Engineer: The target is nitrogen regulation protein NR(II) from Enterobacterales: MATGTQPDAGQILNSLINSILLVDDELAVHYANPAAQQLLAQSARKLFGTPLPELLSYFSLNIGLMRESLEAGQGFTDNEVTLVIDGRSHILSLTAQRLPDNFILLEMARWITSAA

The starting antibody Fv is: VH: QVQLQQSGAELVRPGTSVKISCKASGYTFTEFDIGWVKQRPGHGLEWIGDIFPYDGKTNYNEKFKGKATLTADTSSSTAYMQLSSLTSEDSAVYFCATEIMRDDYWGQGTTLTVSS VL: DIQMTQSSSSFSVSLGDRTTITCKASEDIKKYLAWFQQKPGNAPRLLISGYGYLATGVPSRFSGSGSGKDYTLSITSLQTEDVATYYCQQHYSKPKTFGGGTKLEIK

In silico complex, binder last:
């Protein structure tokens, strides 16, 4: 007998605090979990299918370096990526992993500061 | 199958309020916005606003601020639109819709008639 | 607010022909424009999303093009089921706004 219902993949992704994006080689957004949608603050139609840099006033990600690492079969991490949306600046840790069919999984985490 | 099921037609008197429901199924309710659209004969389509059920954030067309109030109940996967201080100008068909990636899904529409 | 203008409110076309429907924005909307089809008694149906992306299940005879302020929906090999009203919508900035609609009829 099944012992109970466990969360499906969508429910797990919805519970994550970190922003999860699936992009293609042109950085067009194919998936964004709720945390990513909240961060990017865009309508779903504008967000999905749009190259990620076009949604931002500023994006410090070194795309060339990221692609070099992914092509070499490595993950990529930049612990201090700056992006600006609607005049608001965000400093994030970004990781990237290559997925099948030339997709890239992006995870972005907010900086956590110690209480003074 | 993604489905949005709206509540039935309403016949109401001027000066009252009405609450239209939009029950979602076939996807994780908190992942995507629910938008609302008004259609009157001869007036085309008007976007009223949207709500993100993940955090309850709303965006309103300025024309409908004070007229429409959007809410979402995640426990029942249902979005609501309340229309207040009804007049004959509020007589219309109202649709809810969700944008899932680069596709959309619409409710069947709710006809509101405000009779003097 | 960004105004969307569809210059033709209706026109008639022969079966099998190519036709185009135009939509003009009051300012640059950066290709954030969608096209909807609506038949009487039904909800609108998305045909084309931003950047001309064809929605799932929409026949390939539909296509969207344009940039800046000027956008076009093209229908090739017109079929009887294409009789409908067509709306453009910009989703570049809120409030999202629709064009006035273009009713397509068969001669």
């Amino acid at each position: 007998m099944a012992t109970g219902t466990q969360p499906d993949a969508g429910q797990i992704l919805n519970s994550l605090i970190n922003s999860i994006l699936l992009v293609d080689d042109e950085l067009a957004v194919h998936y964004a979990n709720p945390a990513a949608q909240q961060l990017l603050a865009q309508s779903a139609r504008k967000l999905f299918g749009t190259p990620l840099p076009e949604l931002l006033s500023y994006f410090s990600l070194n795309i060339g370096l990221m692609r070099e690492s992914l092509e070499a079969g490595q993950g990529f991490t930049d612990n201090e990526v700056t992006l600006v949306i609607d005049g608001r600046s965000h400093i994030l840790s970004l990781t990237a992993q290559r997925l099948p069919d030339n997709f890239i999984l992006l995870e972005m985490a907010r900086w956590i500061t110690s209480a003074a | 199958q993604v489905q949005l099921q709206q509540s039935g037609a309403e016949l109401v008197r001027p000066g009252t309020s009405v609450k239209i429901s939009c029950k979602a199924s076939g996807y994780t309710f908190t992942e995507f916005d629910i938008g609302w659209v008004k259609q009157r004969p001869g007036h085309g389509l008007e976007w009223i606003g949207d709500i993100f059920p993940y955090d309850g954030k709303t965006n309103y067309n300025e024309k409908f601020k004070g007229k429409a109030t959007l809410t979402a109940d995640t426990s029942s996967s249902t979005a609501y639109m309340q229309l207040s201080s009804l007049t004959s100008e509020d007589s219309a068909v109202y649709f809810c819709a969700t944008e899932i990636m680069r596709d959309d899904y619409w409710g069947q529409g709710t006809t509101l008639t405000v009779s003097s | 607010d960004i105004q969307m203008t569809q210059s033709s409110s209706s026109f008639s076309v022969s079966l099998g022909d190519r036709t185009t429907i135009t939509c003009k924005a009051s300012e640059d909307i950066k290709k954030y424009l969608a096209w909807f089809q609506q038949k009487p008694g039904n909800a609108p149906r998305l045909l084309i999303s931003g950047y001309g992306y064809l929605a799932t299940g929409v026949p390939s005879r539909f296509s969207g093009s344009g940039s800046g302020k000027d956008y076009t929906l093209s229908i090739t090999s017109l079929q009887t089921e294409d009789v409908a009203t067509y709306y453009c919508q910009q989703h570049y900035s809120k409030p999202k706004t629709f064009g006035g609609g273009t009713k397509l009829e068969i001669k």

How does it sit?

Analyst: All structures and binding outcomes here are computed rather than measured. Numbering is sequential along each chain; binder residues carry VH or VL, and the rest are the target's.

VH Glu31, VH Phe52 and VH Tyr54 surround target Pro34, while VH Phe32 and VH Met101 rest against Phe48. Arg45 forms a salt bridge with VH Glu99, and neighbouring Lys46 meets VL Tyr32, VL His91 and VL Tyr92.

Engineer: Take VH Phe52→Gly, VH Asp104→Gly and VL Ala34→Ser. Does the modelled complex tighten or loosen?

Analyst: VH Phe52 lies against Pro34 and Gln37; the other two only graze Arg45. The modelled complex loosens, with no reliable pose. Glycine removes the ring and adds flexibility, either of which could hurt.

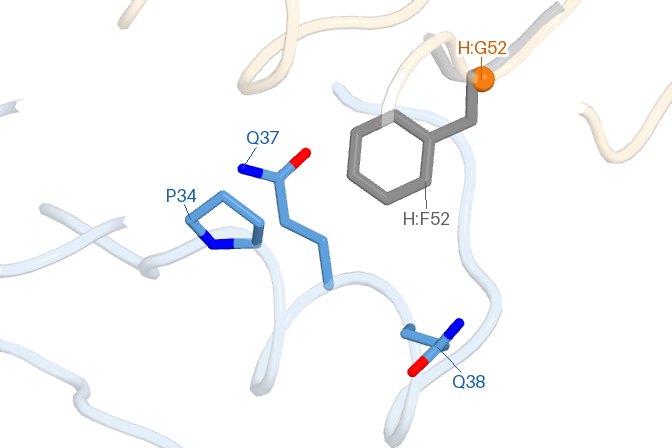
VH Phe52→Gly overlaid on the parent pose near Pro34, Gln37 and Gln38, with the old side chain gray, the new orange and target residues blue. Only one of the repeated predictions is pictured each time, with dashes for its possible hydrogen bonds; only those that persist from model to model count as bonds in the text.

Engineer: Is VH Phe52→Val with VL Tyr32→Phe and VL Ser49→Arg beneficial, detrimental or neutral?

Analyst: VH Phe52 covers Pro34, VL Tyr32 touches Lys46 and Thr50, and framework VL Ser49 has no stable partner. Detrimental, by prediction. The new contacts are uncertain, but valine offers less packing surface, and arginine may suit this basic patch poorly.

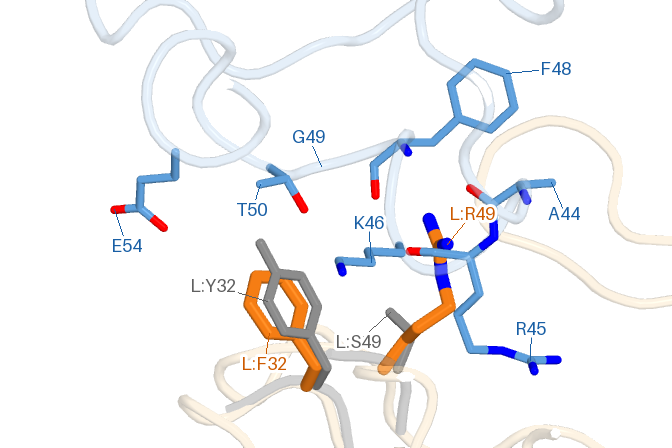
VL Tyr32→Phe and VL Ser49→Arg overlaid near target Arg45, Lys46, Phe48 and Thr50.

Engineer: True or false: VH Phe32→Tyr, VL Tyr32→Phe and VL Ser49→Thr together weaken predicted binding.

Analyst: VH Phe32 contacts Phe48, VL Tyr32 contacts Lys46 and Thr50, and VL Ser49 is unengaged. True, predicted binding weakens. No dependable pose shows whether adding a hydroxyl to one ring, removing it from the other, or the threonine is responsible.

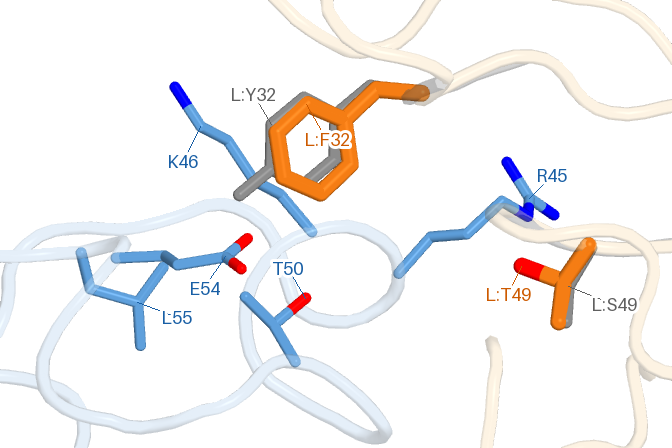
VL Tyr32→Phe and VL Ser49→Thr overlaid near target Arg45, Lys46 and Thr50.

Engineer: How does VL Tyr51→His with VL His91→Leu and VL Tyr92→Trp stack up against the parent sequence?

Analyst: VL Tyr51 hydrogen-bonds to Glu54, VL His91 leans on Arg45 and Lys46, and VL Tyr92 makes a backbone hydrogen bond to Lys46. The variant is predicted to fall behind. Its placement is unresolved, though the shorter histidine might not reach Glu54.

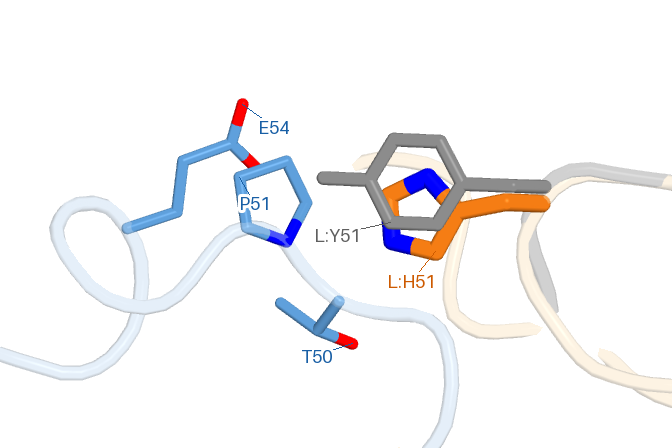
VL Tyr51→His overlaid near target Thr50, Pro51 and Glu54.

Engineer: Do VH Glu31→Phe, VH Phe32→Tyr and VH Tyr54→Lys make a better binder?

Analyst: VH Glu31 touches Asn14 and Pro34, with a backbone hydrogen bond to Gln37. VH Phe32 meets Phe48, and VH Tyr54 meets Pro34 and Gln38. No, the model predicts a poorer binder. It finds no convincing pose; disturbed packing around Pro34 is one possible cause.

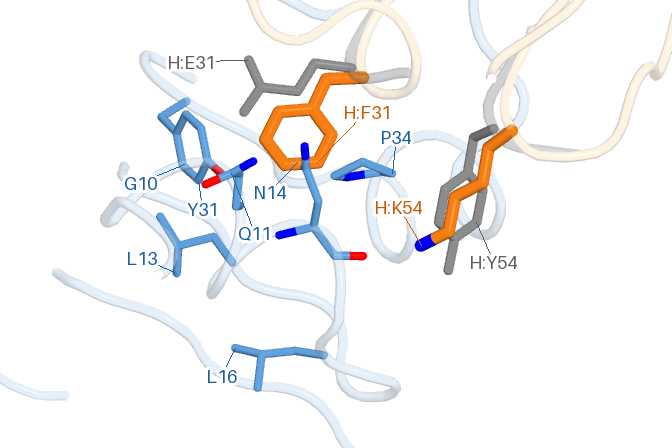
VH Glu31→Phe and VH Tyr54→Lys overlaid near target Asn14, Tyr31 and Pro34.

Engineer: Is VL Tyr32→His with VL Leu54→Arg and VL Lys96→Leu a gain-of-binding variant?

Analyst: VL Tyr32 sits against Lys46 and Thr50, VL Leu54 has no lasting contact, and VL Lys96 brushes Ser43 and Arg45. Yes, it gains predicted binding and becomes the parent sequence.

VL His32 keeps both partners, VL Arg54 stays unengaged, and VL Leu96 brushes only Ser43, which VL Lys94 now packs against. Removing a positive charge beside Arg45 may relieve repulsion, although no mutation is isolated.

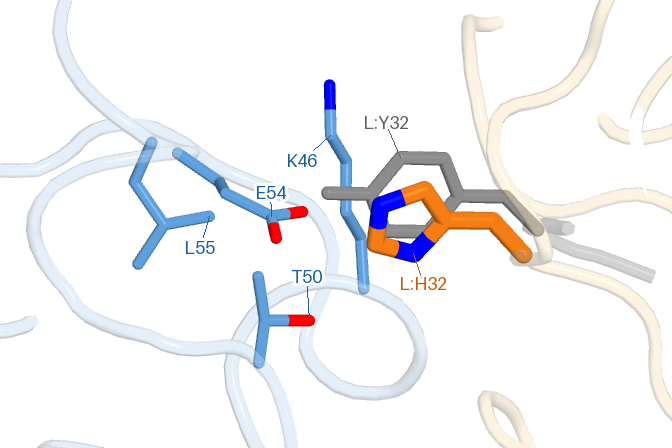
VL Tyr32→His beside target Lys46 and Thr50.

Engineer: Do VH Asp55→Glu, VH Arg102→His and VL Tyr92→Ser tighten or loosen that complex?

Analyst: VH Asp55 hydrogen-bonds to Gln38, VH Arg102 lies over Phe48 and Gly49, and VL Tyr92 has its backbone bond to Lys46. The modelled complex loosens greatly, leaving no trustworthy pose. A longer acid might misalign with Gln38, and histidine lacks arginine's reach.

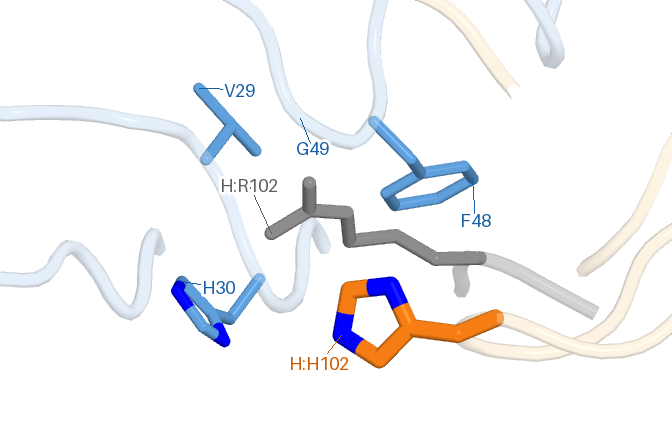
VH Arg102→His overlaid near target Phe48 and Gly49.

Engineer: Which label fits VH Arg102→Glu, VL Tyr51→Lys and VL His91→Tyr: beneficial, detrimental or neutral?

Analyst: VH Arg102 covers Phe48 and Gly49, VL Tyr51 touches Pro51 and bonds to Glu54, and VL His91 adjoins Arg45 and Lys46. Strongly detrimental in the model. The geometry is uncertain, but lysine may miss the ring's packing on Pro51, and tyrosine may crowd the basic pair.

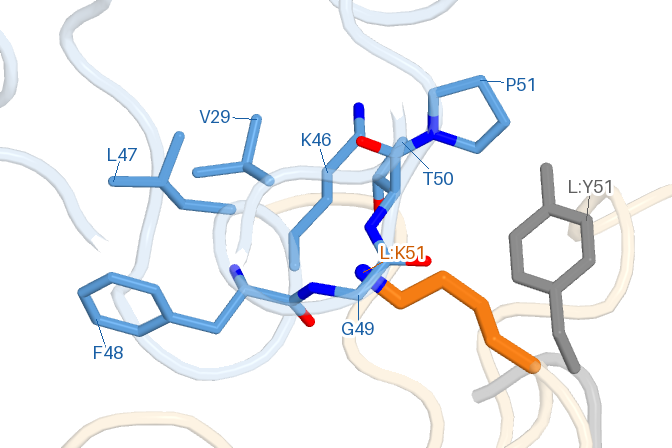
VL Tyr51→Lys overlaid near target Gly49, Thr50 and Pro51.

Engineer: True or false: VH Asp55→Glu with VL Tyr92→Arg is expected to bind less tightly.

Analyst: The original residues hydrogen-bond to Gln38 and Lys46, respectively. True, much less tightly in the prediction, with no settled pose. Arginine could repel Lys46, but VH Asp55→Glu has now appeared in two large losses and is also suspect.

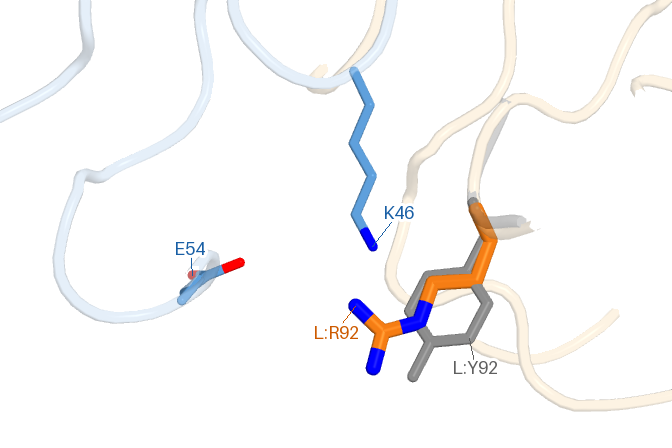
VL Tyr92→Arg overlaid near target Lys46 and Glu54.

Engineer: Where does VH Tyr54→Ser with VL Lys94→Asn and VL Leu96→Ile stand against the parent sequence?

Analyst: VH Tyr54 rests on Pro34, and VL Lys94 on Ser43, which VL Leu96 only skims. Far behind on predicted binding. The new contacts cannot be assigned, but aromatic rings pack well on proline, and serine probably cannot substitute.

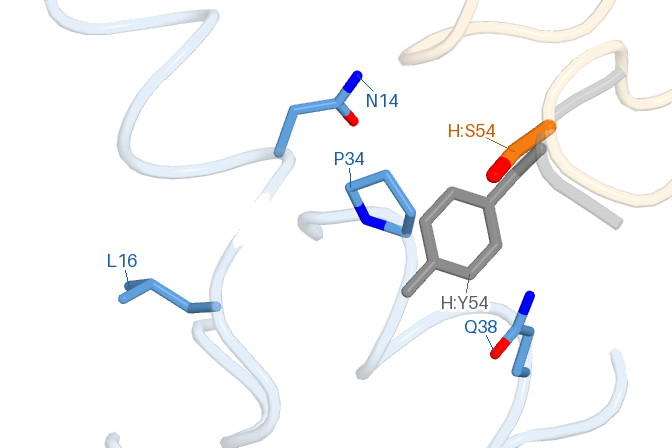
VH Tyr54→Ser near target Pro34 and Gln38.

Engineer: Is VL Tyr51→His with VL Lys94→Tyr a better binder?

Analyst: VL Tyr51 engages Pro51 and Glu54, while VL Lys94 meets Ser43. No, it is predicted to be much poorer, without a clear pose. Histidine again accompanies a loss, suggesting that tyrosine's length and hydroxyl matter, though other mutations confound both cases.

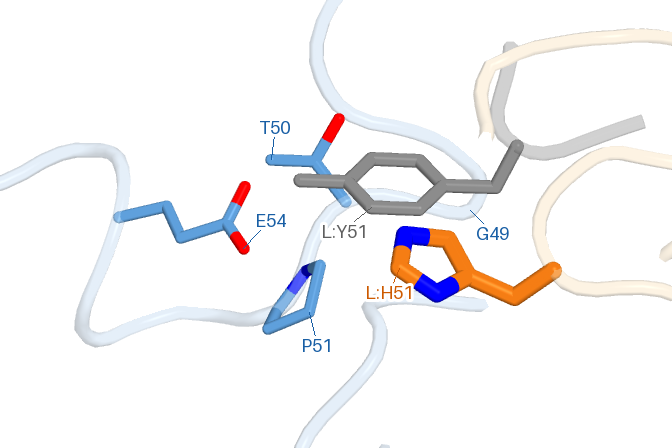
VL Tyr51→His near target Pro51 and Glu54.

Engineer: Does VH Glu31→Lys with VH Asp33→His count as a gain of binding?

Analyst: VH Glu31 contacts Asn14 and has the backbone bond to Gln37; VH Asp33 lightly touches Gln42 and Ala44. No, computed binding drops sharply. No firm pose emerges, but losing two acids and adding lysine may be unfavorable on a face bearing Arg45 and Lys46.

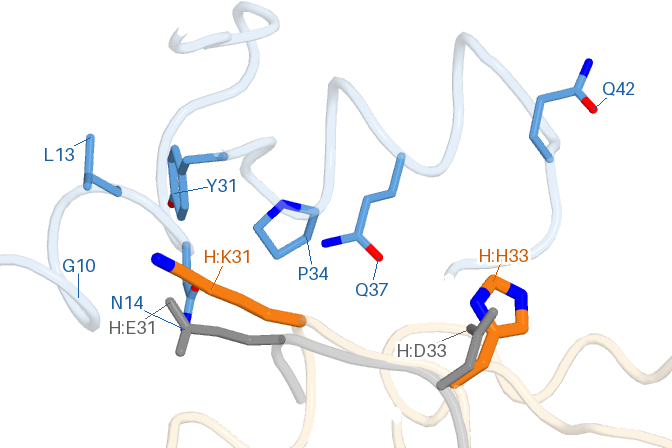
VH Glu31→Lys and VH Asp33→His overlaid near target Asn14, Gln37 and Gln42.

Engineer: With VH Glu99→Trp, VL Tyr51→Gln and VL Lys94→Leu, is the complex tighter or looser?

Analyst: VH Glu99 packs against Ala44 and Arg45, salt-bridging that arginine and hydrogen-bonding to its backbone. VL Tyr51 holds Pro51 and Glu54, and VL Lys94 touches Ser43. The modelled complex is looser.

VH Trp99 still touches Arg45, but both mutated VL residues disengage and the pose shifts. VH gains contacts at target Asn14 and Tyr31, while VH Phe32 leaves Phe48, VH Arg102 leaves Gly49 and VL His32 leaves Lys46. Tryptophan's bulk or the lost VL contacts could drive that shift.

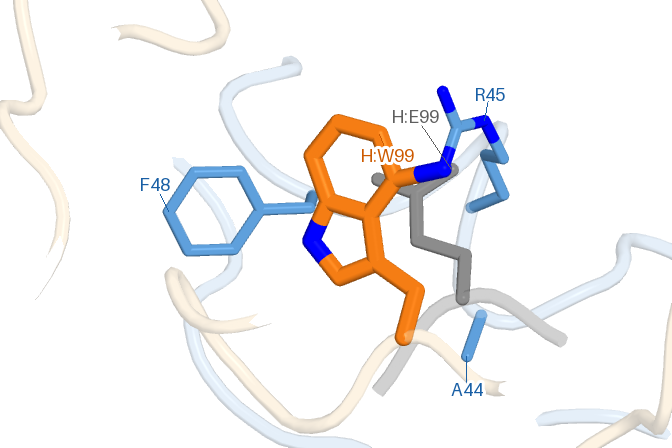
VH Glu99→Trp beside target Ala44, Arg45 and Phe48.

Engineer: Beneficial, detrimental or neutral: VH Glu99→Ala with VL Ser49→Gln?

Analyst: VH Glu99 has that salt bridge and hydrogen bond to Arg45, whereas VL Ser49 has no regular partner. Beneficial, by prediction, so this becomes the parent sequence.

VH Ala99 keeps only packing on Arg45, and VL Gln49 reaches Phe48. VH Phe32 trades Phe48 for Ala44, VH Met101 also gains Ala44, and VH Glu31 hydrogen-bonds to target Tyr31. VH Arg102 loses Gly49, and VL His32 loses Thr50. The salt bridge appears dispensable here: alanine may leave room to repack, glutamine may supply the gain, or both.

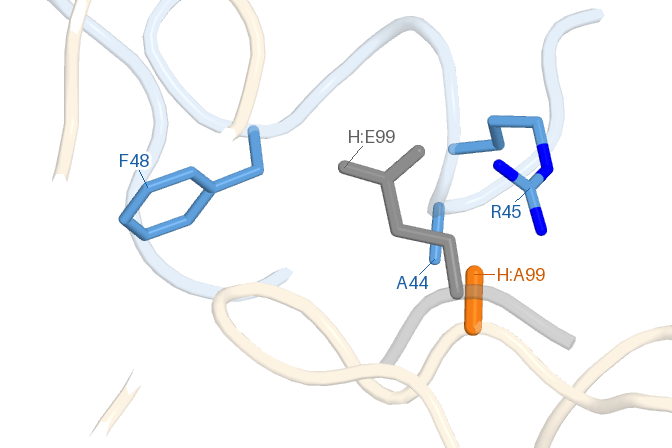
VH Glu99→Ala beside target Ala44, Arg45 and Phe48.

Engineer: True or false: VH Glu31→Ser with VL Ile29→Val lowers predicted affinity.

Analyst: VH Glu31 touches Asn14 and Pro34 and bonds to target Tyr31 and Gln37; VL Ile29 makes no consistent contact. False; predicted binding is roughly equal, and the parent sequence stays. VH Ser31 keeps the backbone bond to Gln37 and hydrogen-bonds to Asn14, perhaps offsetting the lost contacts.

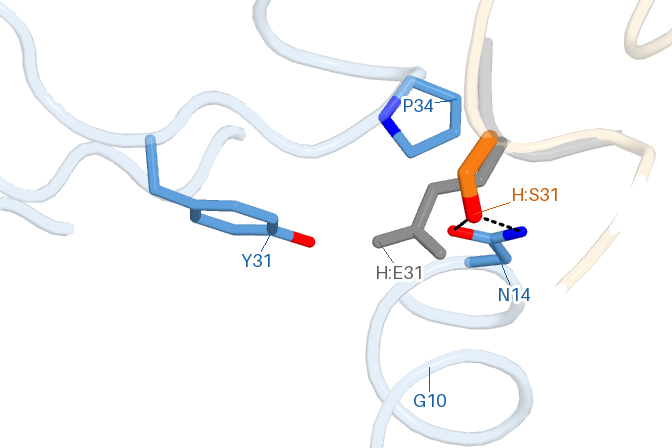
VH Glu31→Ser near target Asn14, Tyr31 and Pro34.

Engineer: How does VH Glu31→Ser with VL Lys31→Asn and VL Tyr92→Asp compare with the parent sequence?

Analyst: VH Glu31 has those same partners, VL Lys31 has no steady one, and VL Tyr92 meets Lys46 through packing and its backbone bond. The variant is predicted to come out ahead and is kept.

VH Ser31 again bonds to Asn14 and Gln37, and VL Asn31 remains unengaged. VL Asp92 retains the backbone bond and adds a salt bridge to Lys46. Since the earlier serine variant is level, that bridge is the likeliest explanation, though removing the VL lysine's charge may contribute.

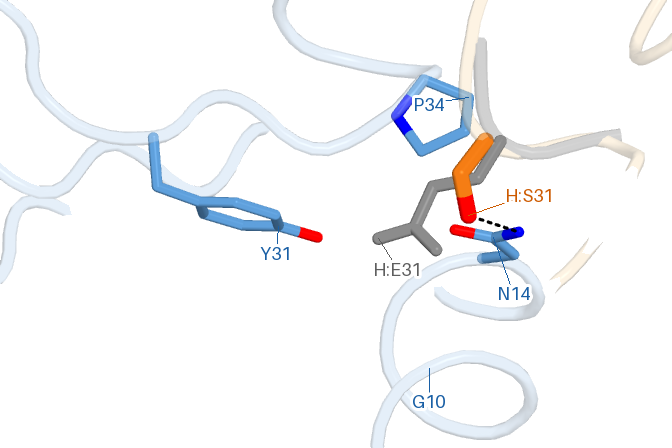
VH Glu31→Ser with target Gly10, Asn14, Tyr31 and Pro34.

Engineer: Which design is best overall?

Analyst: That variant, predicted to bind far better than the start. It carries VH Glu31→Ser, VH Glu99→Ala, VL Lys31→Asn, VL Tyr32→His, VL Ser49→Gln, VL Leu54→Arg, VL Tyr92→Asp and VL Lys96→Leu, and its interface is modelled with confidence.

Its sequence is: VH: QVQLQQSGAELVRPGTSVKISCKASGYTFTSFDIGWVKQRPGHGLEWIGDIFPYDGKTNYNEKFKGKATLTADTSSSTAYMQLSSLTSEDSAVYFCATAIMRDDYWGQGTTLTVSS VL: DIQMTQSSSSFSVSLGDRTTITCKASEDIKNHLAWFQQKPGNAPRLLIQGYGYRATGVPSRFSGSGSGKDYTLSITSLQTEDVATYYCQQHDSKPLTFGGGTKLEIK

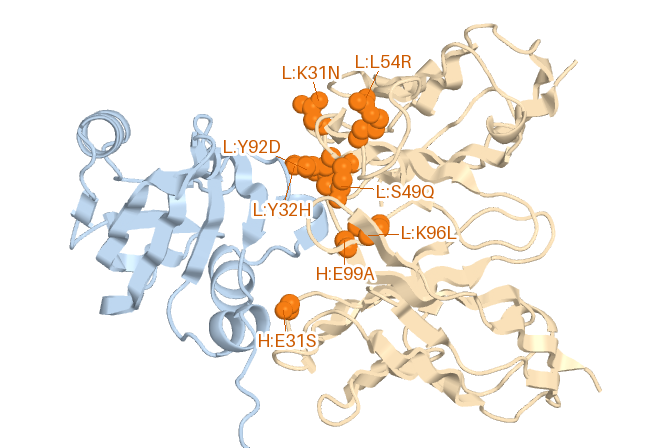
The whole final complex, target pale blue and binder pale orange, with side chains that differ from the start as orange spheres.

Engineer: What does this target want from a binder?

Analyst: The predictions favor well-placed acids at its basic pair: VL Asp92 for Lys46 and VH Asp104 for Arg45, both salt-bridged in the final model. Around Arg45 they also favor small VH Ala99, the ring of VL His91, and VL Gln49, which ends up hydrogen-bonded to it.

They favor aromatics against the prolines, with VH Phe52 and VH Tyr54 on Pro34 and VL Tyr51 spanning Pro51 and Glu54, while the long side chains of VH Met101 and VH Arg102 cover Phe48. Compact polar residues supply hydrogen bonds: VH Ser31 to Asn14, VH Asp55 to Gln38 and VL His32 to Thr50.

They disfavor replacing those aromatics, lengthening VH Asp55, putting bulk at VH position 99, or adding positive charge near Arg45 and Lys46. Because every variant combines mutations, each single-position preference remains an inference.